# Fitting a nanobody to a YCII-related domain

How do you grip a surface where nonpolar side chains and exposed strand backbone lie among charges of both signs? That is the problem at this site on a YCII-related domain-containing protein from Bacteroidota. All structures and binding effects here are model predictions, and experiments might show something different.

Target sequence: MHFILTYNTVDRFNDRKMRFRKEHLELVREYYDTGILIMGGALLEPNDVAVLIFKCESPREVEQFITSDPYYKNGLINSFDIRPWSVAIGGKSAPN

Starting nanobody: QVQLQESGGGLVQAGGSLRLSCAASGRTYEIYQMGWFRQAPGKEREFVAAINTFDDSTYDADSVKGRFAISRDNAKNTVYLQMNSLKPEDTAVYYCAARSYLSNNLSPGKFDYWGQGTQVTVSS

Structure prediction before any mutation:
Amino acid sequence: MHFILTYNTVDRFNDRKMRFRKEHLELVREYYDTGILIMGGALLEPNDVAVLIFKCESPREVEQFITSDPYYKNGLINSFDIRPWSVAIGGKSAPN
Amino acid sequence: QVQLQESGGGLVQAGGSLRLSCAASGRTYEIYQMGWFRQAPGKEREFVAAINTFDDSTYDADSVKGRFAISRDNAKNTVYLQMNSLKPEDTAVYYCAARSYLSNNLSPGKFDYWGQGTQVTVSS
């Protein structure tokens, strides 16, 4: 199962995130290394949306990422969406 | 498609209680979040409470916290709104809503499926 996490970030997010960036990237690395987080990034202009792609069985794993994320814990995320997503191409999945 | 049917509205005196129900039918396996909104005459529709279908965690509007409780019956695809300590300002049409994703953005424009609404009137 795949989910797309979308963060809507606060004004001046790039400046305000700098204090927490190291811890955030450590969390991202951990989830990536376990195969749960597949890809993540941010829209470039305006830089007010981040997108992260998860491979997991339920949205519970995505919520655990959010609640552990220093960006969320420190009020840098205005809102989030967790959307189930049907993958047509890309992503790592079992062969048929 | 998902259909939502509310019930349980009515007239109640201030300080009283009501329990609203919302039954979901159709492609209910696509629903990740259900909730209640309300709209008083001349006002915008506002969020009341929501529940996540995968783990039953809940969100409450500050104006109803401690007085209203949302819950769900997994077997029946039904959500409930228990309304206690009702006040005249709770008078509104109450709408059940649902969507096929999770979010903490609880704006009414972000929900895809809506019931017809049920009137709750709280008299002094």

The nanobody's CDR1 loop covers a nonpolar patch, CDR2 faces a helix, and CDR3 runs along a strand. Numbering is sequential along each chain and follows no antibody scheme. Each candidate mutates the working design, the best nanobody so far, and is compared with it.

## Tyr32Lys

Tyr32 in CDR1 rests against target Phe3, Pro59 and Pro84. With lysine there, the modelled interaction gets much weaker, so tyrosine stays. No reliable pose emerges, but a flexible, charged chain is probably a poor substitute for a ring on this nonpolar patch.

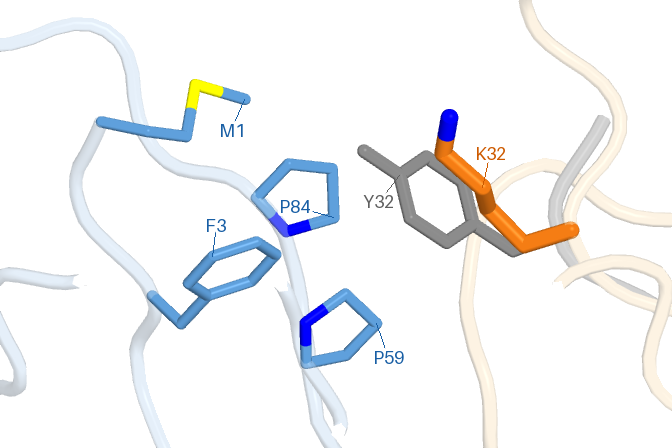
Tyr32Lys, with the old side chain gray, the new one orange, and target Met1, Phe3, Pro59 and Pro84 blue. The close-ups each come from a single predicted structure, whose polar contacts are dashed; a bond that most other predictions lack is treated as absent in the text.

## Asn105Leu

Leucine replaces Asn105, a CDR3 residue that only grazes target Ser79. Predicted binding is reduced, and the candidate is dropped. Leucine makes the same marginal contact, so the contacts leave the loss unexplained.

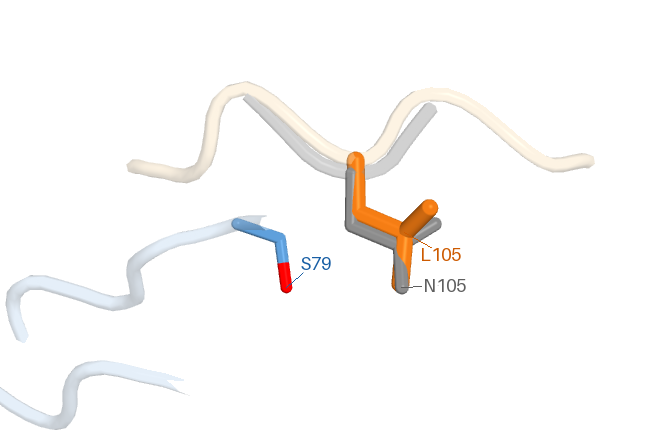
Asn105Leu beside target Ser79.

## Asn105Gly

The same asparagine near target Ser79 now becomes glycine. This is computed to be strongly unfavorable, and Asn105 remains. Glycine brushes target Phe80, and binder Lys110 gains a salt bridge to target Asp81. Since both replacements lose ground, asparagine may help shape the loop.

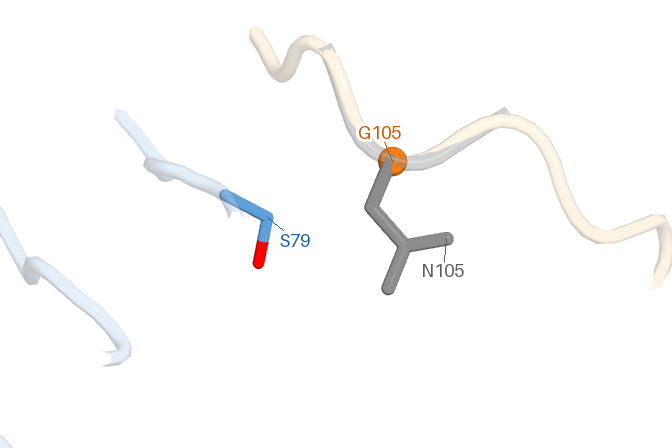
Asn105Gly near target Ser79.

## Phe54Val

Phe54 in CDR2, which lies against target Pro59, Arg60 and Glu63, shrinks to valine. Predicted binding is essentially unchanged, and the working design keeps phenylalanine. Valine reaches only Pro59, suggesting that the ring's other contacts add little.

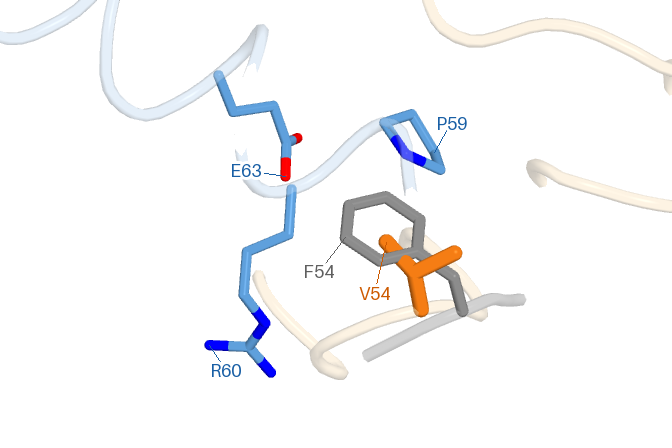
Phe54Val with target Pro59, Arg60 and Glu63.

## Tyr32Glu

Glutamate takes the place of Tyr32 over target Phe3, Pro59 and Pro84. Predicted binding falls sharply, and the mutation is discarded. Again the complex cannot be placed with confidence. With both charges faring badly, the likely problem is trading an aromatic surface for a group that prefers water.

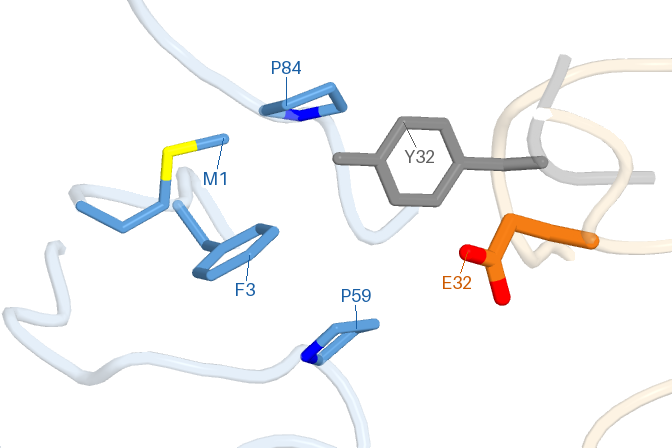
Tyr32Glu with target Met1, Phe3, Pro59 and Pro84.

## Asp55Ser

Serine replaces Asp55 in CDR2, which touches target Arg60 and forms a salt bridge with it, while also sitting near target Glu63. The modelled interaction gets stronger, and Ser55 joins the working design.

Serine hydrogen-bonds to Glu63. Binder Phe54 trades its packing against Arg60 and Glu63 for a backbone hydrogen bond to Arg60, and binder Leu102 now touches Glu63. Replacing charge repulsion with a hydrogen bond plausibly outweighs the lost salt bridge.

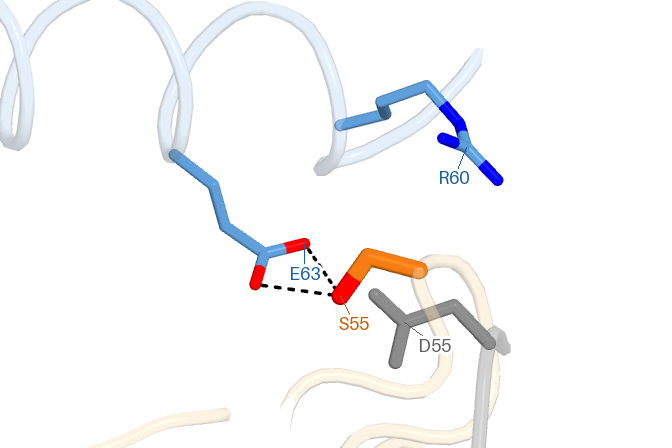
Asp55Ser with target Arg60 and Glu63.

## Asn104Glu

Asn104 in CDR3 lies along target Ser79 and Phe80, hydrogen-bonding to the latter's backbone. Mutating it to glutamate greatly reduces predicted binding, so asparagine is retained.

Glutamate keeps the main-chain pairing and adds a hydrogen bond to target Tyr72, but the other bond to Phe80 disappears, as does binder Tyr101's contact with target Asp81. A likely cause is that an amide can donate a hydrogen bond to backbone oxygen, whereas a carboxylate cannot.

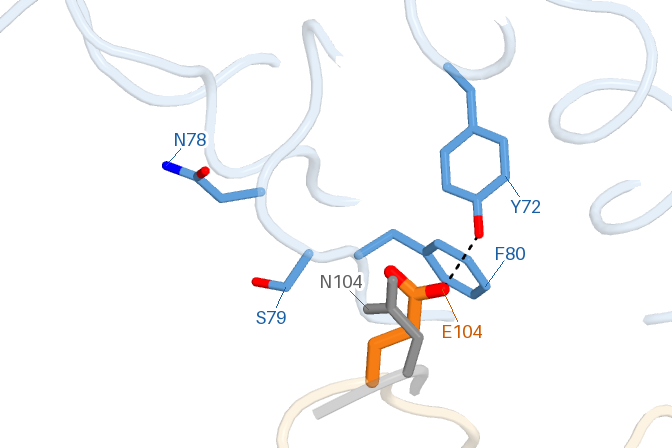
Asn104Glu among target Tyr72, Asn78, Ser79 and Phe80.

## Ser103His

This candidate puts histidine at Ser103, which hydrogen-bonds to target Asp81 and the backbone of target Phe80. The modelled interaction becomes far weaker, and serine stays. There is no trustworthy pose to inspect, though the ring may be too bulky for a spot that suits a hydroxyl.

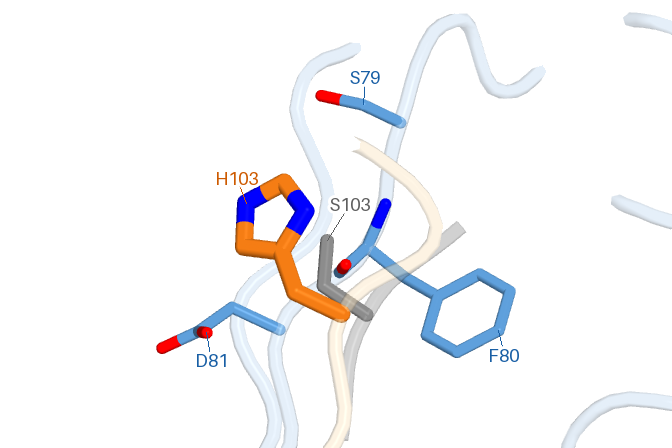
Ser103His beside target Ser79, Phe80 and Asp81.

## Leu102Pro

Proline replaces Leu102, which contacts target Pro59, Glu63 and Ile82 and pairs with the Ile82 backbone. The change is computed to be unfavorable and is not kept.

Proline retains contact and a backbone bond with Ile82 but loses the helix. Binder Phe54 and Ser57 gain helix contacts, while binder Tyr32 loses target Phe3. Proline's short reach and constrained backbone could both contribute.

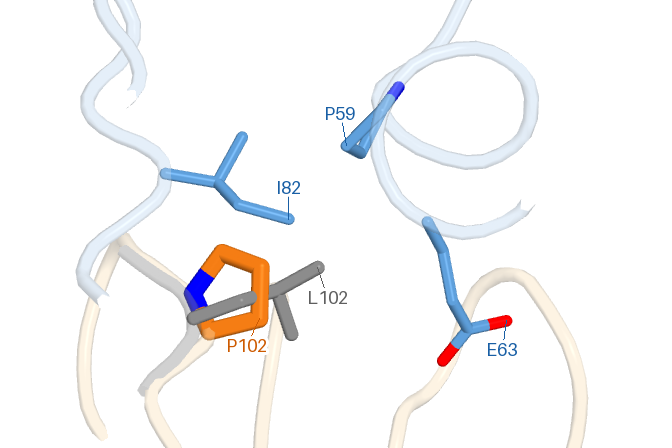
Leu102Pro with target Pro59, Glu63 and Ile82.

## Tyr101Ile

Tyr101 in CDR3 lies across target Asp81 and Arg83. Isoleucine here reduces predicted binding, so tyrosine remains. Of the two contacts, only Arg83 survives. Binder Leu102 also loses target Pro59 and gains Phe80, and binder Asn104 loses its main-chain pairing. The broad ring probably covers this strand better.

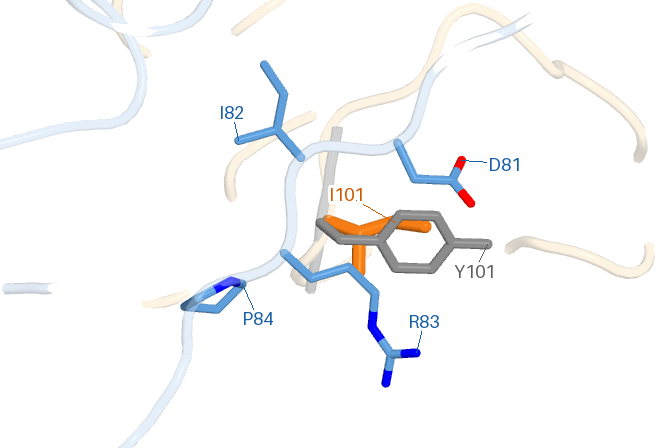
Tyr101Ile along target Asp81, Ile82, Arg83 and Pro84.

## Leu102Ile

Leu102, between target Pro59, Glu63 and Ile82, becomes its isomer isoleucine. Predicted binding is improved, and Ile102 is carried forward with Ser55.

Isoleucine keeps Pro59, Ile82 and the backbone bond but leaves Glu63, which gains a hydrogen bond from binder Ser57. That bond also appears with proline, so the benefit may depend on gaining it while preserving the nonpolar fit.

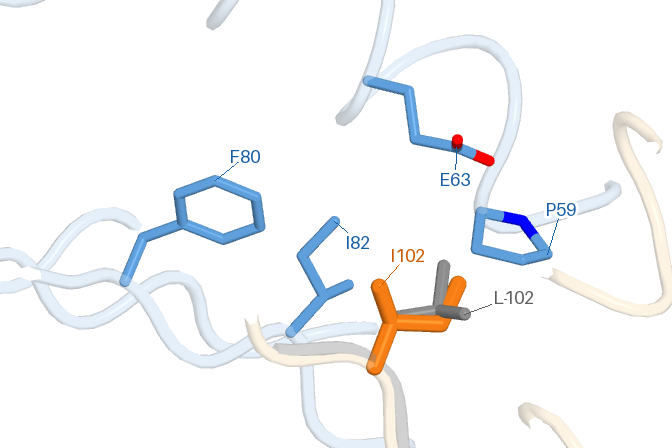
Leu102Ile amid target Pro59, Glu63, Phe80 and Ile82.

## Ile102Tyr

Tyrosine replaces Ile102 against target Pro59 and Ile82. The modelled interaction weakens greatly, and isoleucine stays. Tyrosine holds Ile82 and the backbone bond but touches target Glu63 instead of Pro59, suggesting that the ring does not fit where isoleucine sits.

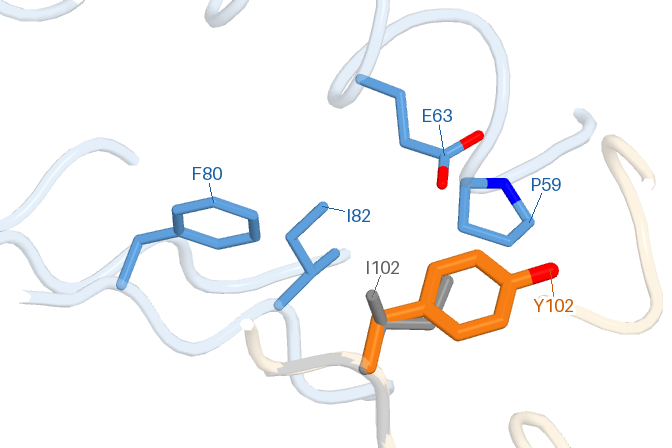
Ile102Tyr with target Pro59, Glu63, Phe80 and Ile82.

## Ile102Phe

Next, the isoleucine bridging target Pro59 and Ile82 becomes phenylalanine. This is computed to be highly unfavorable and is set aside. The ring keeps the Ile82 contacts but exchanges Pro59 for target Phe80, and binder Tyr101 loses target Asp81. Both aromatics fare badly, which points to size or shape more than tyrosine's hydroxyl.

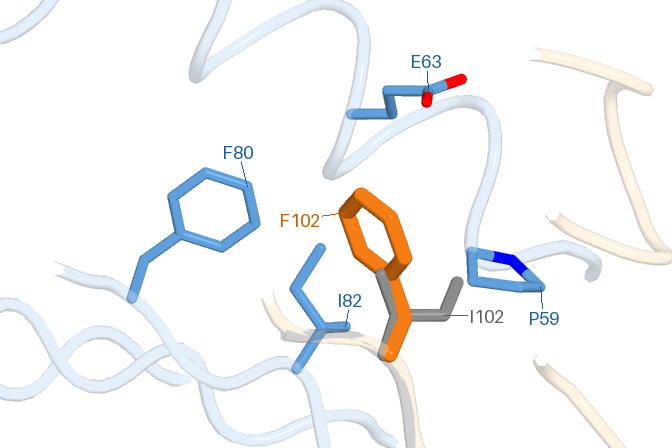
Ile102Phe among target Pro59, Glu63, Phe80 and Ile82.

## Leu106Phe

Leu106 in CDR3 has no persistent contact with the target. Phenylalanine leaves predicted binding about the same and is not adopted. It finds no lasting contact either, which probably explains the indifference.

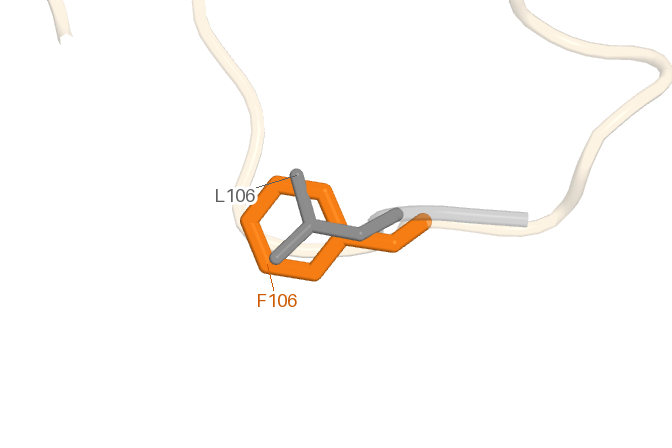
Leu106Phe, with no target residue close enough to draw.

## Tyr101Ile, revisited

Isoleucine again replaces the tyrosine over target Asp81 and Arg83, now with Ile102 as its neighbor. The modelled interaction gets weaker, and Tyr101 is kept. The Asp81 contact is again missing, while target Glu63 loses its bond to binder Ser57 and gains packing from binder Asn52. The recurring loss suggests that covering Asp81 matters.

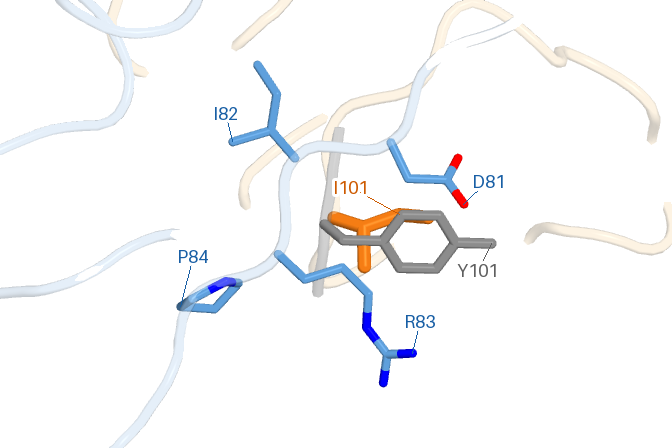
Tyr101Ile beside target Asp81, Ile82, Arg83 and Pro84.

## Ser100Tyr

Ser100 in CDR3, which just skims target Pro84, grows to tyrosine. The computed effect is roughly neutral, so serine remains. Tyrosine also only skims Pro84, apparently adding no useful surface.

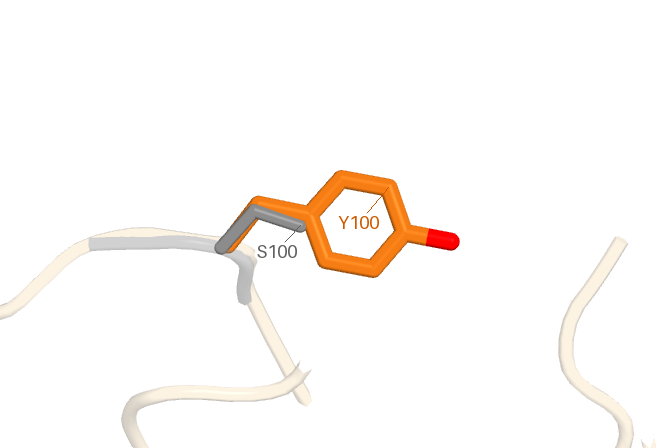
Ser100Tyr, with no target residue near enough to show.

## Ser57Thr

Threonine replaces Ser57 in CDR2, a hydrogen-bond partner of target Glu63. Predicted binding hardly moves, and the working design keeps serine. Threonine makes the same bond, so the shared hydroxyl seems sufficient.

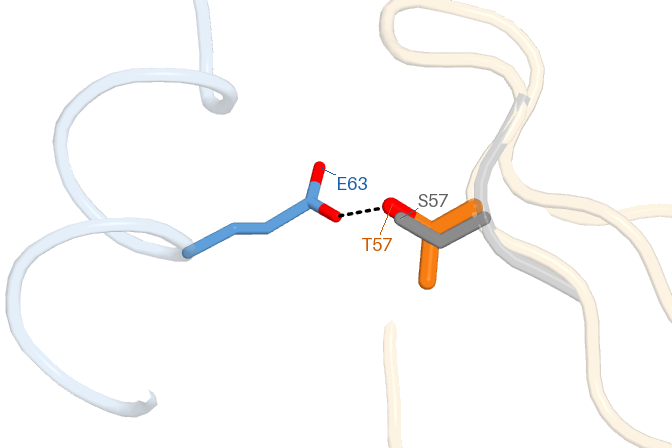
Ser57Thr facing target Glu63.

## What this target wants from a binder

The best design combines Asp55Ser and Leu102Ile. Its interface is modelled with confidence, and its predicted binding is much improved over the start.

Final nanobody: QVQLQESGGGLVQAGGSLRLSCAASGRTYEIYQMGWFRQAPGKEREFVAAINTFSDSTYDADSVKGRFAISRDNAKNTVYLQMNSLKPEDTAVYYCAARSYISNNLSPGKFDYWGQGTQVTVSS

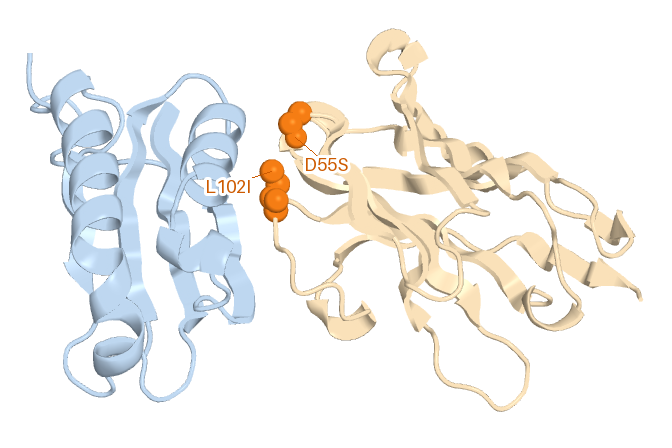
The final complex, with the target pale blue, the nanobody pale orange, and the Asp55Ser and Leu102Ile side chains as orange spheres.

The predictions favor tyrosine at binder position 32, covering target Phe3, Pro59 and Pro84, and a branched aliphatic residue at 102, preferably isoleucine, joining target Pro59 and Ile82. Along the target strand, they favor a broad ring at binder position 101 and compact hydrogen-bond donors at 103 and 104. Around target Glu63, they favor neutral polar partners such as binder Asn52, Ser55 and Ser57.

On the binder, they argue against charge at 32, carboxylates at 55 and 104, isoleucine at 101, proline or aromatics at 102, and histidine at 103. Asn105 is preferred over leucine or glycine despite its marginal contact, while positions 54, 57, 100 and 106 tolerate the one replacement tried at each.